Designing a minibinder against a barnase inhibitor

The target was a barnase inhibitor from Xanthomonadaceae.

Target sequence: MSQSGFDIGLDDASQAGVHEVDAADLPALAAAARDAGLLVRRIDLDGCRDKQALLLRLGTVLDLPSGWGRNWDALMDALRDLEWLPAPGYALLFEAAGQLQTTRPHDLETLVGILQEASQWWAGAGVPFWAFLAVEGGSAGQVQGHHG

Starting binder sequence: ELYIFSIRLDKLDEEEKEAVRSYRPSLKRLLERKAEEYGFKNVRMKFVSDEDGNLYLLVTRRLGEEDRDKAEELKEILEEFLKEQIEKYRRRR

Backbone model:
């Protein structure tokens, strides 16, 4: 498959990691990630209010093996494994994270840290691991200082 | 830091959408040159379509210290220039 996502650097494992984005930009990012051959998973956090709900949702979306431990350490181990989802790279698109940020900021911080560590581990193998977090603040053409 | 935005082209009529689809490589090069003309560096661009067929220009930019004052202007510049180029292509028919 030709030049798709390589033009914008989605194949660069060293630049991957966790990035906050406007929700309006997720469709284009998903399309670019698919064009680059990355495995794309959308994680909708709407209605997610605590750690247990978050972990259950992640386990479902990422097809984690039955009986996985449903704790942060188990999530980290699974994200560094992913043998059941083999791909040349990964793009996880987190939607509606604003509610979790408001109600359980510590849990979101912990998730972000885990995603960053997983990305660094995969980068050591040359595999891009992207996590895009859609955050509140995106009105069309209005607030454009949110990035990262 | 990576700055990411997209421009959705769904406000274009069908002829304008066809112009973008037909001239994507040339149009991308002109947009990149326009960004350089305004002093933006480390800009990457790609036209993409979602599963519903909506067309976007996805833009990523790696920001350095010298680029932070102008980070938010790029989207407006590219939107305006893109509209101008689509009109030009249509008129050439």
């Amino acid at each position: 498959m030709s030049q798709s996502g390589f033009d914008i650097g989605l194949d660069d494992a060293s630049q991957a990691g966790v990035h906050e984005v406007d929700a309006a930009d997720l469709p284009a990012l998903a399309a670019a990630a698919r064009d680059a051959g990355l495995l794309v998973r959308r994680i909708d956090l709407d209605g997610c209010r605590d750690k247990q709900a978050l972990l259950l949702r992640l386990g479902t979306v990422l097809d984690l093996p039955s009986g996985w431990g449903r704790n942060w350490d188990a999530l980290m181990d699974a994200l560094r494994d992913l043998e059941w989802l083999p791909a040349p790279g990964y793009a996880l698109l987190f939607e509606a994270a604003g509610q979790l940020q408001t109600t359980r900021p510590h849990d979101l911080e912990t998730l972000v840290g885990i995603l960053q560590e997983a990305s660094q581990w995969w980068a050591g193998a040359g595999v891009p691991f992207w996590a895009f977090l859609a955050v509140e603040g995106g009105s069309a053409g209005q607030v454009q200082g949110h990035h990262g | 830091e990576l700055y990411i935005f997209s421009i959705r082209l769904d406000k274009l009529d069908e002829e304008e959408k066809e112009a973008v689809r037909s001239y994507r490589p040339s149009l991308k090069r002109l947009l990149e040159r326009k960004a350089e003309e305004y002093g933006f560096k480390n800009v990457r661009m790609k036209f993409v379509s979602d599963e519903d067929g909506n067309l976007y220009l996805l833009v990523t930019r790696r920001l350095g210290e010298e680029d932070r004052d102008k980070a938010e202007e790029l989207k407006e510049i590219l939107e305006e220039f893109l509209k101008e180029q689509i009109e030009k292509y249509r008129r050439r028919r």

All structures and binding effects described here were computed; none were measured.

1. Together, V48S and L58F greatly weakened predicted binding. In the starting design, the binder's V48 had rested against target A28, A31 and A32, and its L58 against target I8, A28 and L29. The variant could not be placed reliably on the target. Serine may have been too small and polar for the alanine patch, or phenylalanine too bulky. The starting design remained the running best.

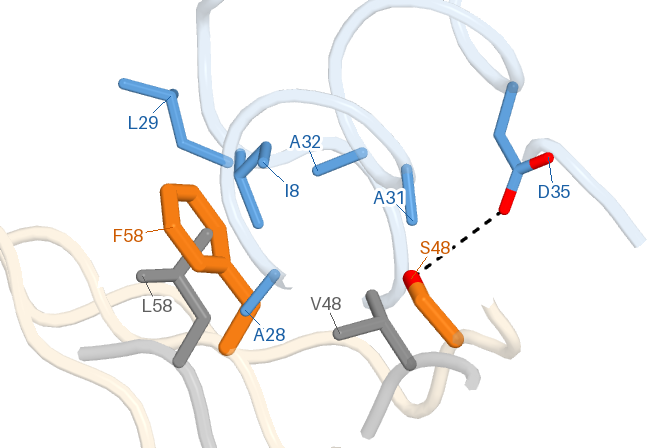
L58F and V48S near target I8, A28, L29, A31 and A32, with old side chains in gray, new ones in orange and target residues in blue. Dashes in these pictures mark polar contacts in a single prediction; the text counts only contacts that most of the models share.

2. What Y3A, K28R and R44Y did, basically, was reduce predicted binding, so they were dropped. Binder position 28 exchanged a salt bridge with target D7 for packing against F6, while binder position 44 moved from target D7 and I8 to G5. Position 3 had no stable contact in either form. The binder also shifted, and no single mutation could be blamed.

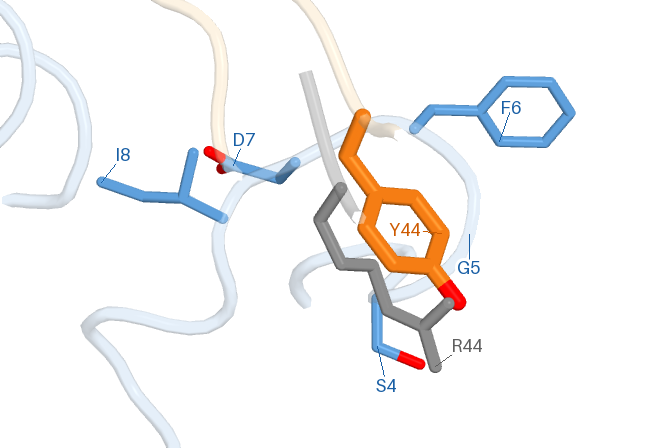
R44Y beside target residues S4 through I8.

3. Introducing K46G, D50Y and E51W sharply decreased the binder's predicted affinity, and none was kept. Its K46 had lain against target S4 and G5 and formed a salt bridge with D35; glycine, with no side chain, only grazed the target. The new Y50 met target P27 as binder Y56 lost it, and W51 found no lasting partner. Glycine may also have loosened the binder's second strand.

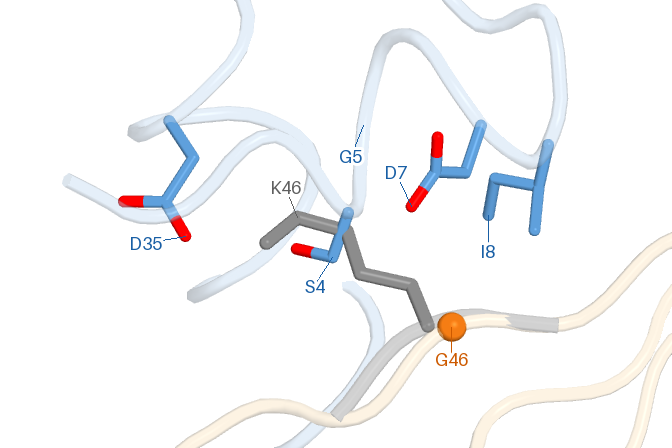
K46G with target S4, G5, D7, I8 and D35.

4. K28Y, Y56I and R62K weakened binding in the prediction and were set aside. Binder Y28 lay against target F6, replacing the salt bridge to D7. The binder's Y56 ring had covered target P27 and A28, whereas isoleucine reached only A28, and its K62 scarcely reached target Q15. The binder moved as well, and several small losses may have added up.

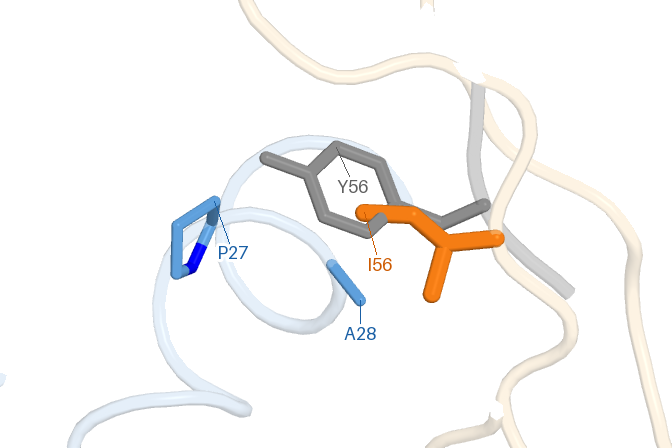
Y56I beside target P27 and A28.

5. The effect of S6N, K28E and E51R was a large drop in predicted binding, so the running best stood. The variant had no dependable bound arrangement. Binder S6 had hydrogen-bonded to target D25 through both backbone and side chain, a geometry that asparagine might not have matched. K28E also put a negative charge where lysine had paired with target D7, possibly causing repulsion.

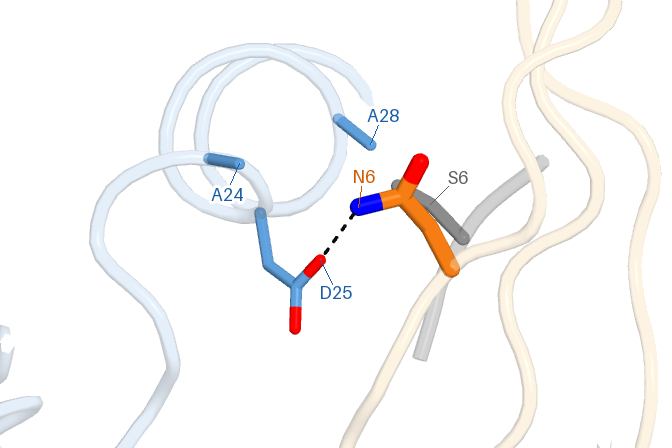
S6N near target A24, D25 and A28.

6. Introducing L2I and F5M decreased predicted affinity, and both were discarded. Binder L2 had packed against target H19 and W130; isoleucine kept W130 but traded H19 for Q15. Binder position 5 only brushed target D25 before and after. Isoleucine branches closer to the backbone than leucine and may have fitted the aromatic pair less well, although F5M could have contributed.

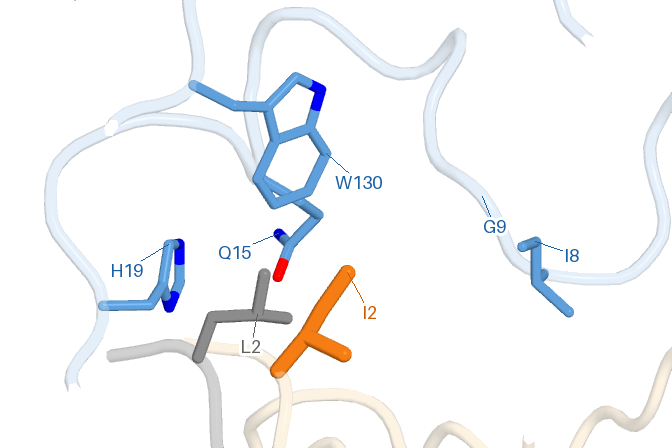
L2I with target Q15, H19 and W130.

7. Y3W, E51D and Y56K strongly weakened modelled binding and were not retained. Yet binder W3 gained packing against target G141, and binder D51 formed a salt bridge with target R34. Lysine at position 56 kept target A28 but lost P27. The contacts did not explain so large a fall, though replacing an aromatic ring with a charged side chain over this nonpolar patch was a plausible cost.

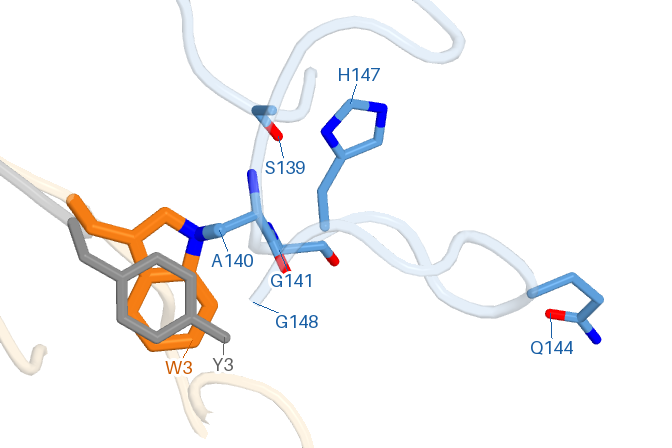
Y3W near target S139, A140 and G141.

8. What K46S and D50L did was leave predicted binding about as it was, so the starting design stayed in place. Binder S46 gave up the salt bridge to target D35 but hydrogen-bonded to D7, and binder L50 took over target P27 from Y56. The binder's R44 also gained hydrogen bonds to the target backbone at F6 and D7. These gains may have offset the losses; the D35 bridge appeared replaceable.

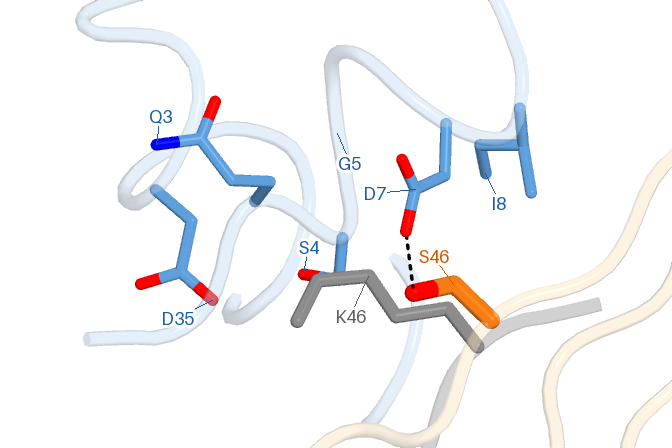
K46S with target S4, G5, D7 and D35.

9. Putting D50I and L58I into the binder lowered its computed affinity, and neither was kept. Its I58 still met target I8, A28 and L29 and added A32, while its I50 replaced Y56 against target P27. The contacts offered no clear explanation. One possibility was that isoleucine touched the same surface as leucine with a poorer fit.

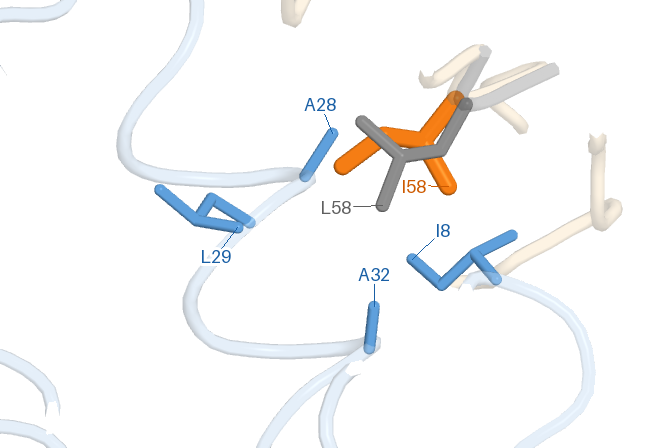
L58I among target I8, A28, L29 and A32.

10. L2A, D50M and L58M severely weakened predicted binding and were dropped. No reliable complex emerged, leaving only the old contacts to reason from. Alanine was probably too short to replace binder L2 against target H19 and W130, and flexible methionine may have fitted target I8, A28 and L29 less snugly than L58 had.

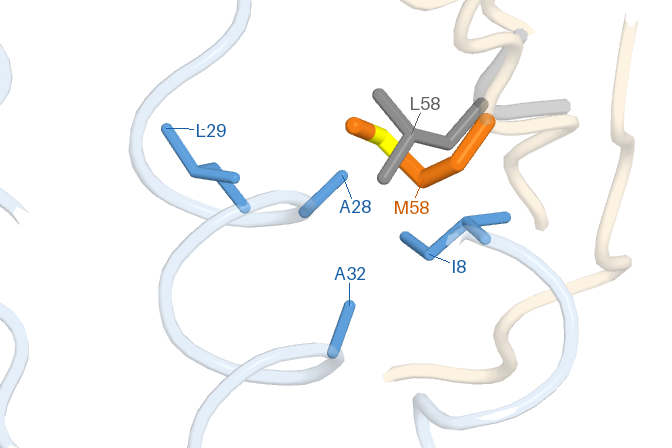
L58M with target I8, A28, L29 and A32.

11. The result of I4L and E51K was reduced binding in the model, leaving the running best unchanged. Binder position 4 kept target L29 but exchanged F132 for V21, and position 51 lost its faint contact with target R34. The binder shifted, separating its L2 from target H19 and its K28 from D7. Either the altered packing or a lysine near the positive R34 could have been responsible.

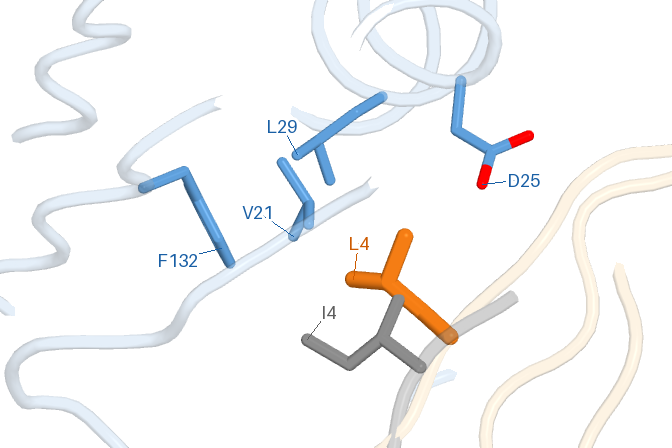
I4L near target V21, L29 and F132.

12. Introducing E1R, S6L and L58I greatly decreased expected affinity, and the variant was discarded. Its position on the target was uncertain. Binder E1 had held no stable contact, and L58I had already appeared in a weaker design. Leucine at position 6 could not supply serine's side-chain hydrogen bond to target D25, a plausible further penalty.

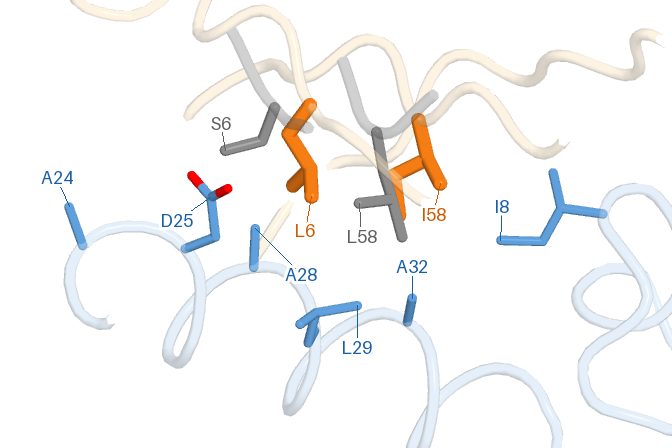
L58I and S6L with target I8, D25, A28 and L29.

13. P25R and T60V improved predicted binding, and both were carried forward in the new running best. Binder position 25, in the first helix, made no persistent target contact either way. Binder V60 packed against target I8 as threonine had, though the binder shifted overall. Valine has a methyl group in place of threonine's hydroxyl, which plausibly suited this nonpolar partner. Removing a helical proline might also have helped, so the credit could not be divided.

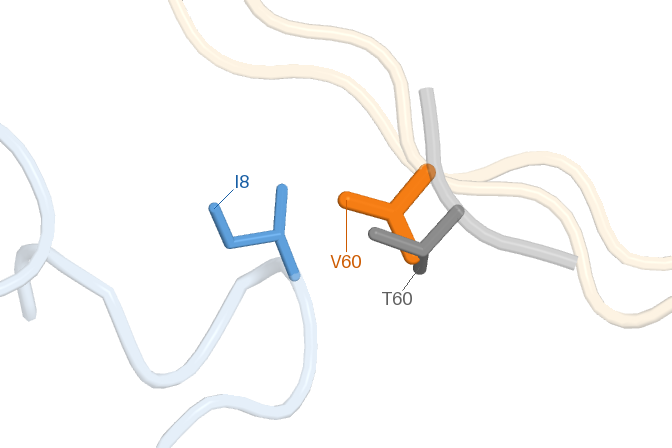
T60V beside target I8.

14. What I4F, R24D and R44K did was boost predicted binding, and all three joined the running best. Binder I4 had touched target V21, L29 and F132; phenylalanine gave up V21 but added H19 and W130. Binder K44 kept arginine's packing against target D7 and I8, and position 24 remained without a stable contact. The binder shifted, bringing its K46 against target G5. Fuller aromatic packing was a likely contributor, although I4F was not tested alone.

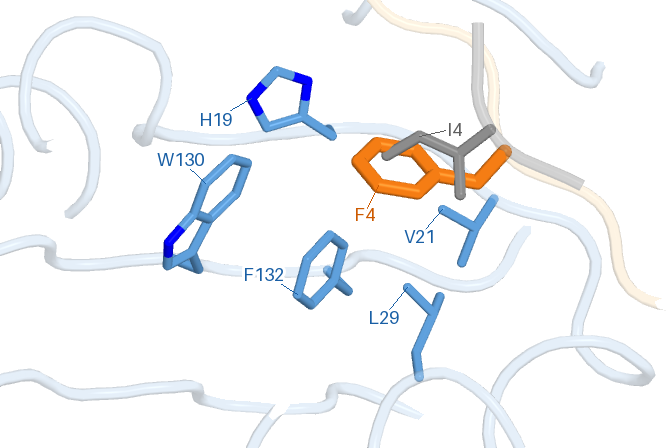
I4F among target H19, V21, L29, W130 and F132.

15. Introducing K28I, D50S and L82V left predicted affinity essentially unchanged, and they were not adopted. Binder I28 lost the salt bridge to target D7, S50 only skimmed target P27 and A31, and position 82 had no regular target contact. Meanwhile, binder F4 picked up target V21. The D7 bridge therefore seemed dispensable, at least in this combination.

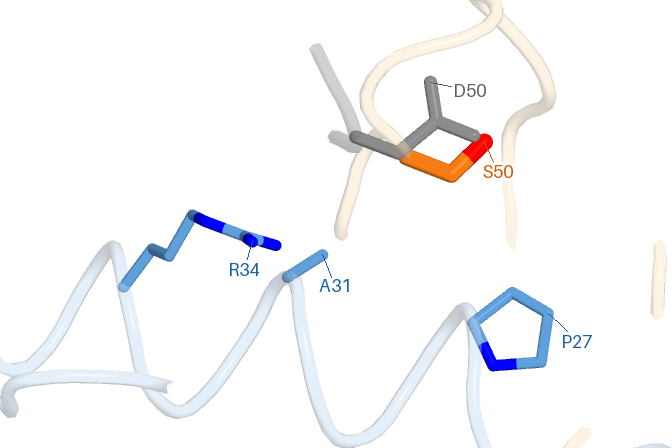
D50S near target P27, A31 and R34.

16. M45W, D50W and L58F greatly weakened computed binding and were rejected. Binder W45 gained packing along target S4, G5 and F6, plus a backbone hydrogen bond with F6, and binder W50 reached target P27. However, F58 lost leucine's hold on target I8, A28 and L29, and the binder moved. As in round 1, phenylalanine may have been too large there, and the new contacts apparently did not compensate.

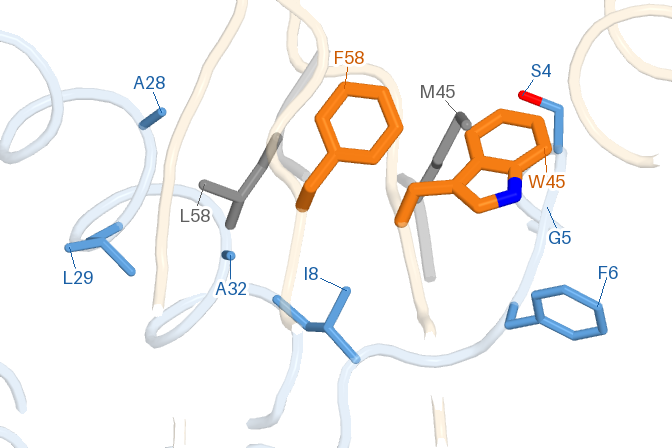
M45W and L58F with target S4, G5, F6, I8, A28 and L29.

17. What E51V and L58D did was cut predicted binding steeply, so neither was kept. The variant found no trustworthy placement. In the running best, binder E51 had formed a salt bridge with target R34, which valine could not make. Aspartate at position 58 would have faced the target's nonpolar I8, A28 and L29, where burying a charge was probably costly.

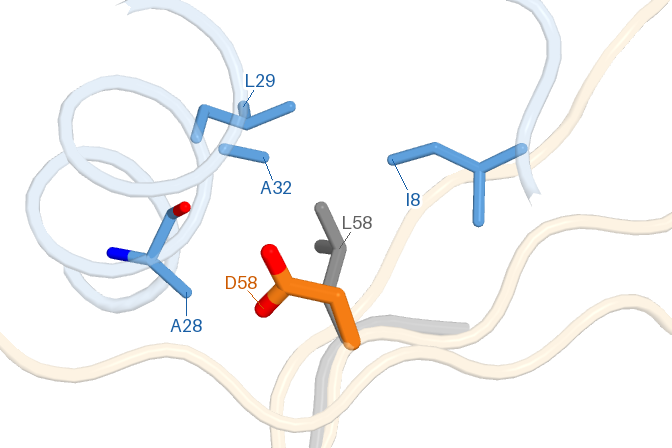
L58D, laid onto the earlier design's pose, with target I8, A28, L29 and A32.

18. Introducing E1R, L2A and R62I sharply decreased predicted affinity, and the running best was retained. Binder A2 lost target W130 and hardly reached H19, while binder I62 lost arginine's hydrogen bond to target Q15. Position 1 still had no lasting partner. Together with round 10, this suggested that position 2 needed more bulk than alanine offered, although neither round isolated L2A.

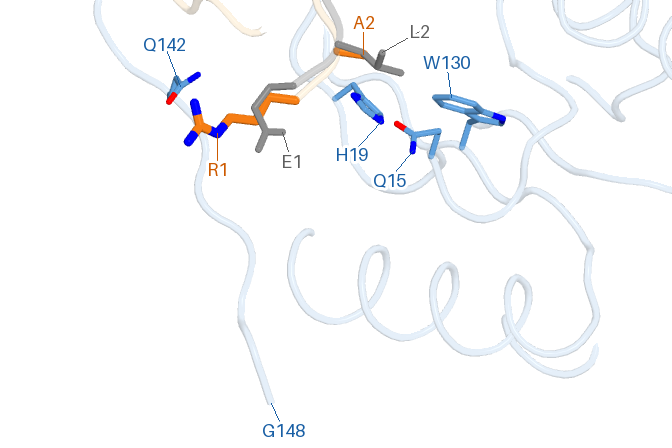
L2A and E1R near target Q15, H19 and W130.

The best design overall came from round 14. It carried I4F, R24D, P25R, R44K and T60V, had a confidently modelled interface, and was predicted to bind far better than the starting design.

Final binder sequence: ELYFFSIRLDKLDEEEKEAVRSYDRSLKRLLERKAEEYGFKNVKMKFVSDEDGNLYLLVVRRLGEEDRDKAEELKEILEEFLKEQIEKYRRRR

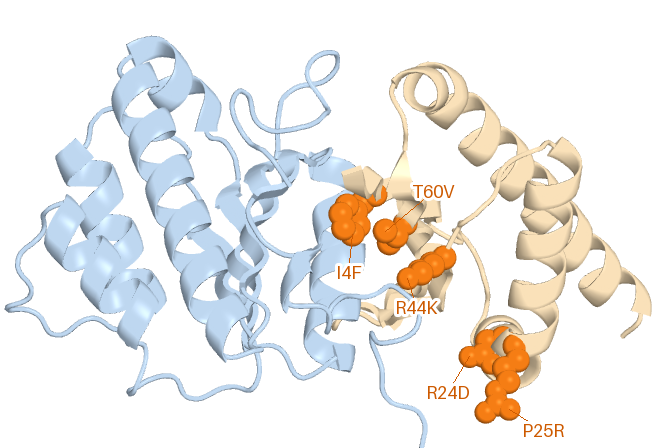
The final complex, with the target in pale blue, the binder in pale orange and side chains that differ from the start as orange spheres.

The predictions favored a binder whose strands presented closely fitted nonpolar side chains. Leucine at binder position 2 and phenylalanine at 4 covered target H19 and W130, with the phenylalanine also reaching L29 and F132. Valine at 48, tyrosine at 56 and leucine at 58 covered the target helix from P27 to A32, and valine at 60 met target I8.

Among polar contacts, the predictions favored keeping serine at binder position 6 for target D25 and arginine at 62 for target Q15. Glutamate at 51 paired with target R34, and lysines at 44 and 46 lay along the target's N-terminal loop. The salt bridges from binder positions 28 and 46 appeared less important.

The predictions disfavored designs that replaced binder L58, even with isoleucine, shortened or reshaped L2, enlarged S6, removed the Y56 ring, or put serine at 48 or glycine at 46. Because mutations always came in groups, each of these preferences remained an inference. Extra contacts at the rim did not rescue predicted binding when the central nonpolar packing was lost.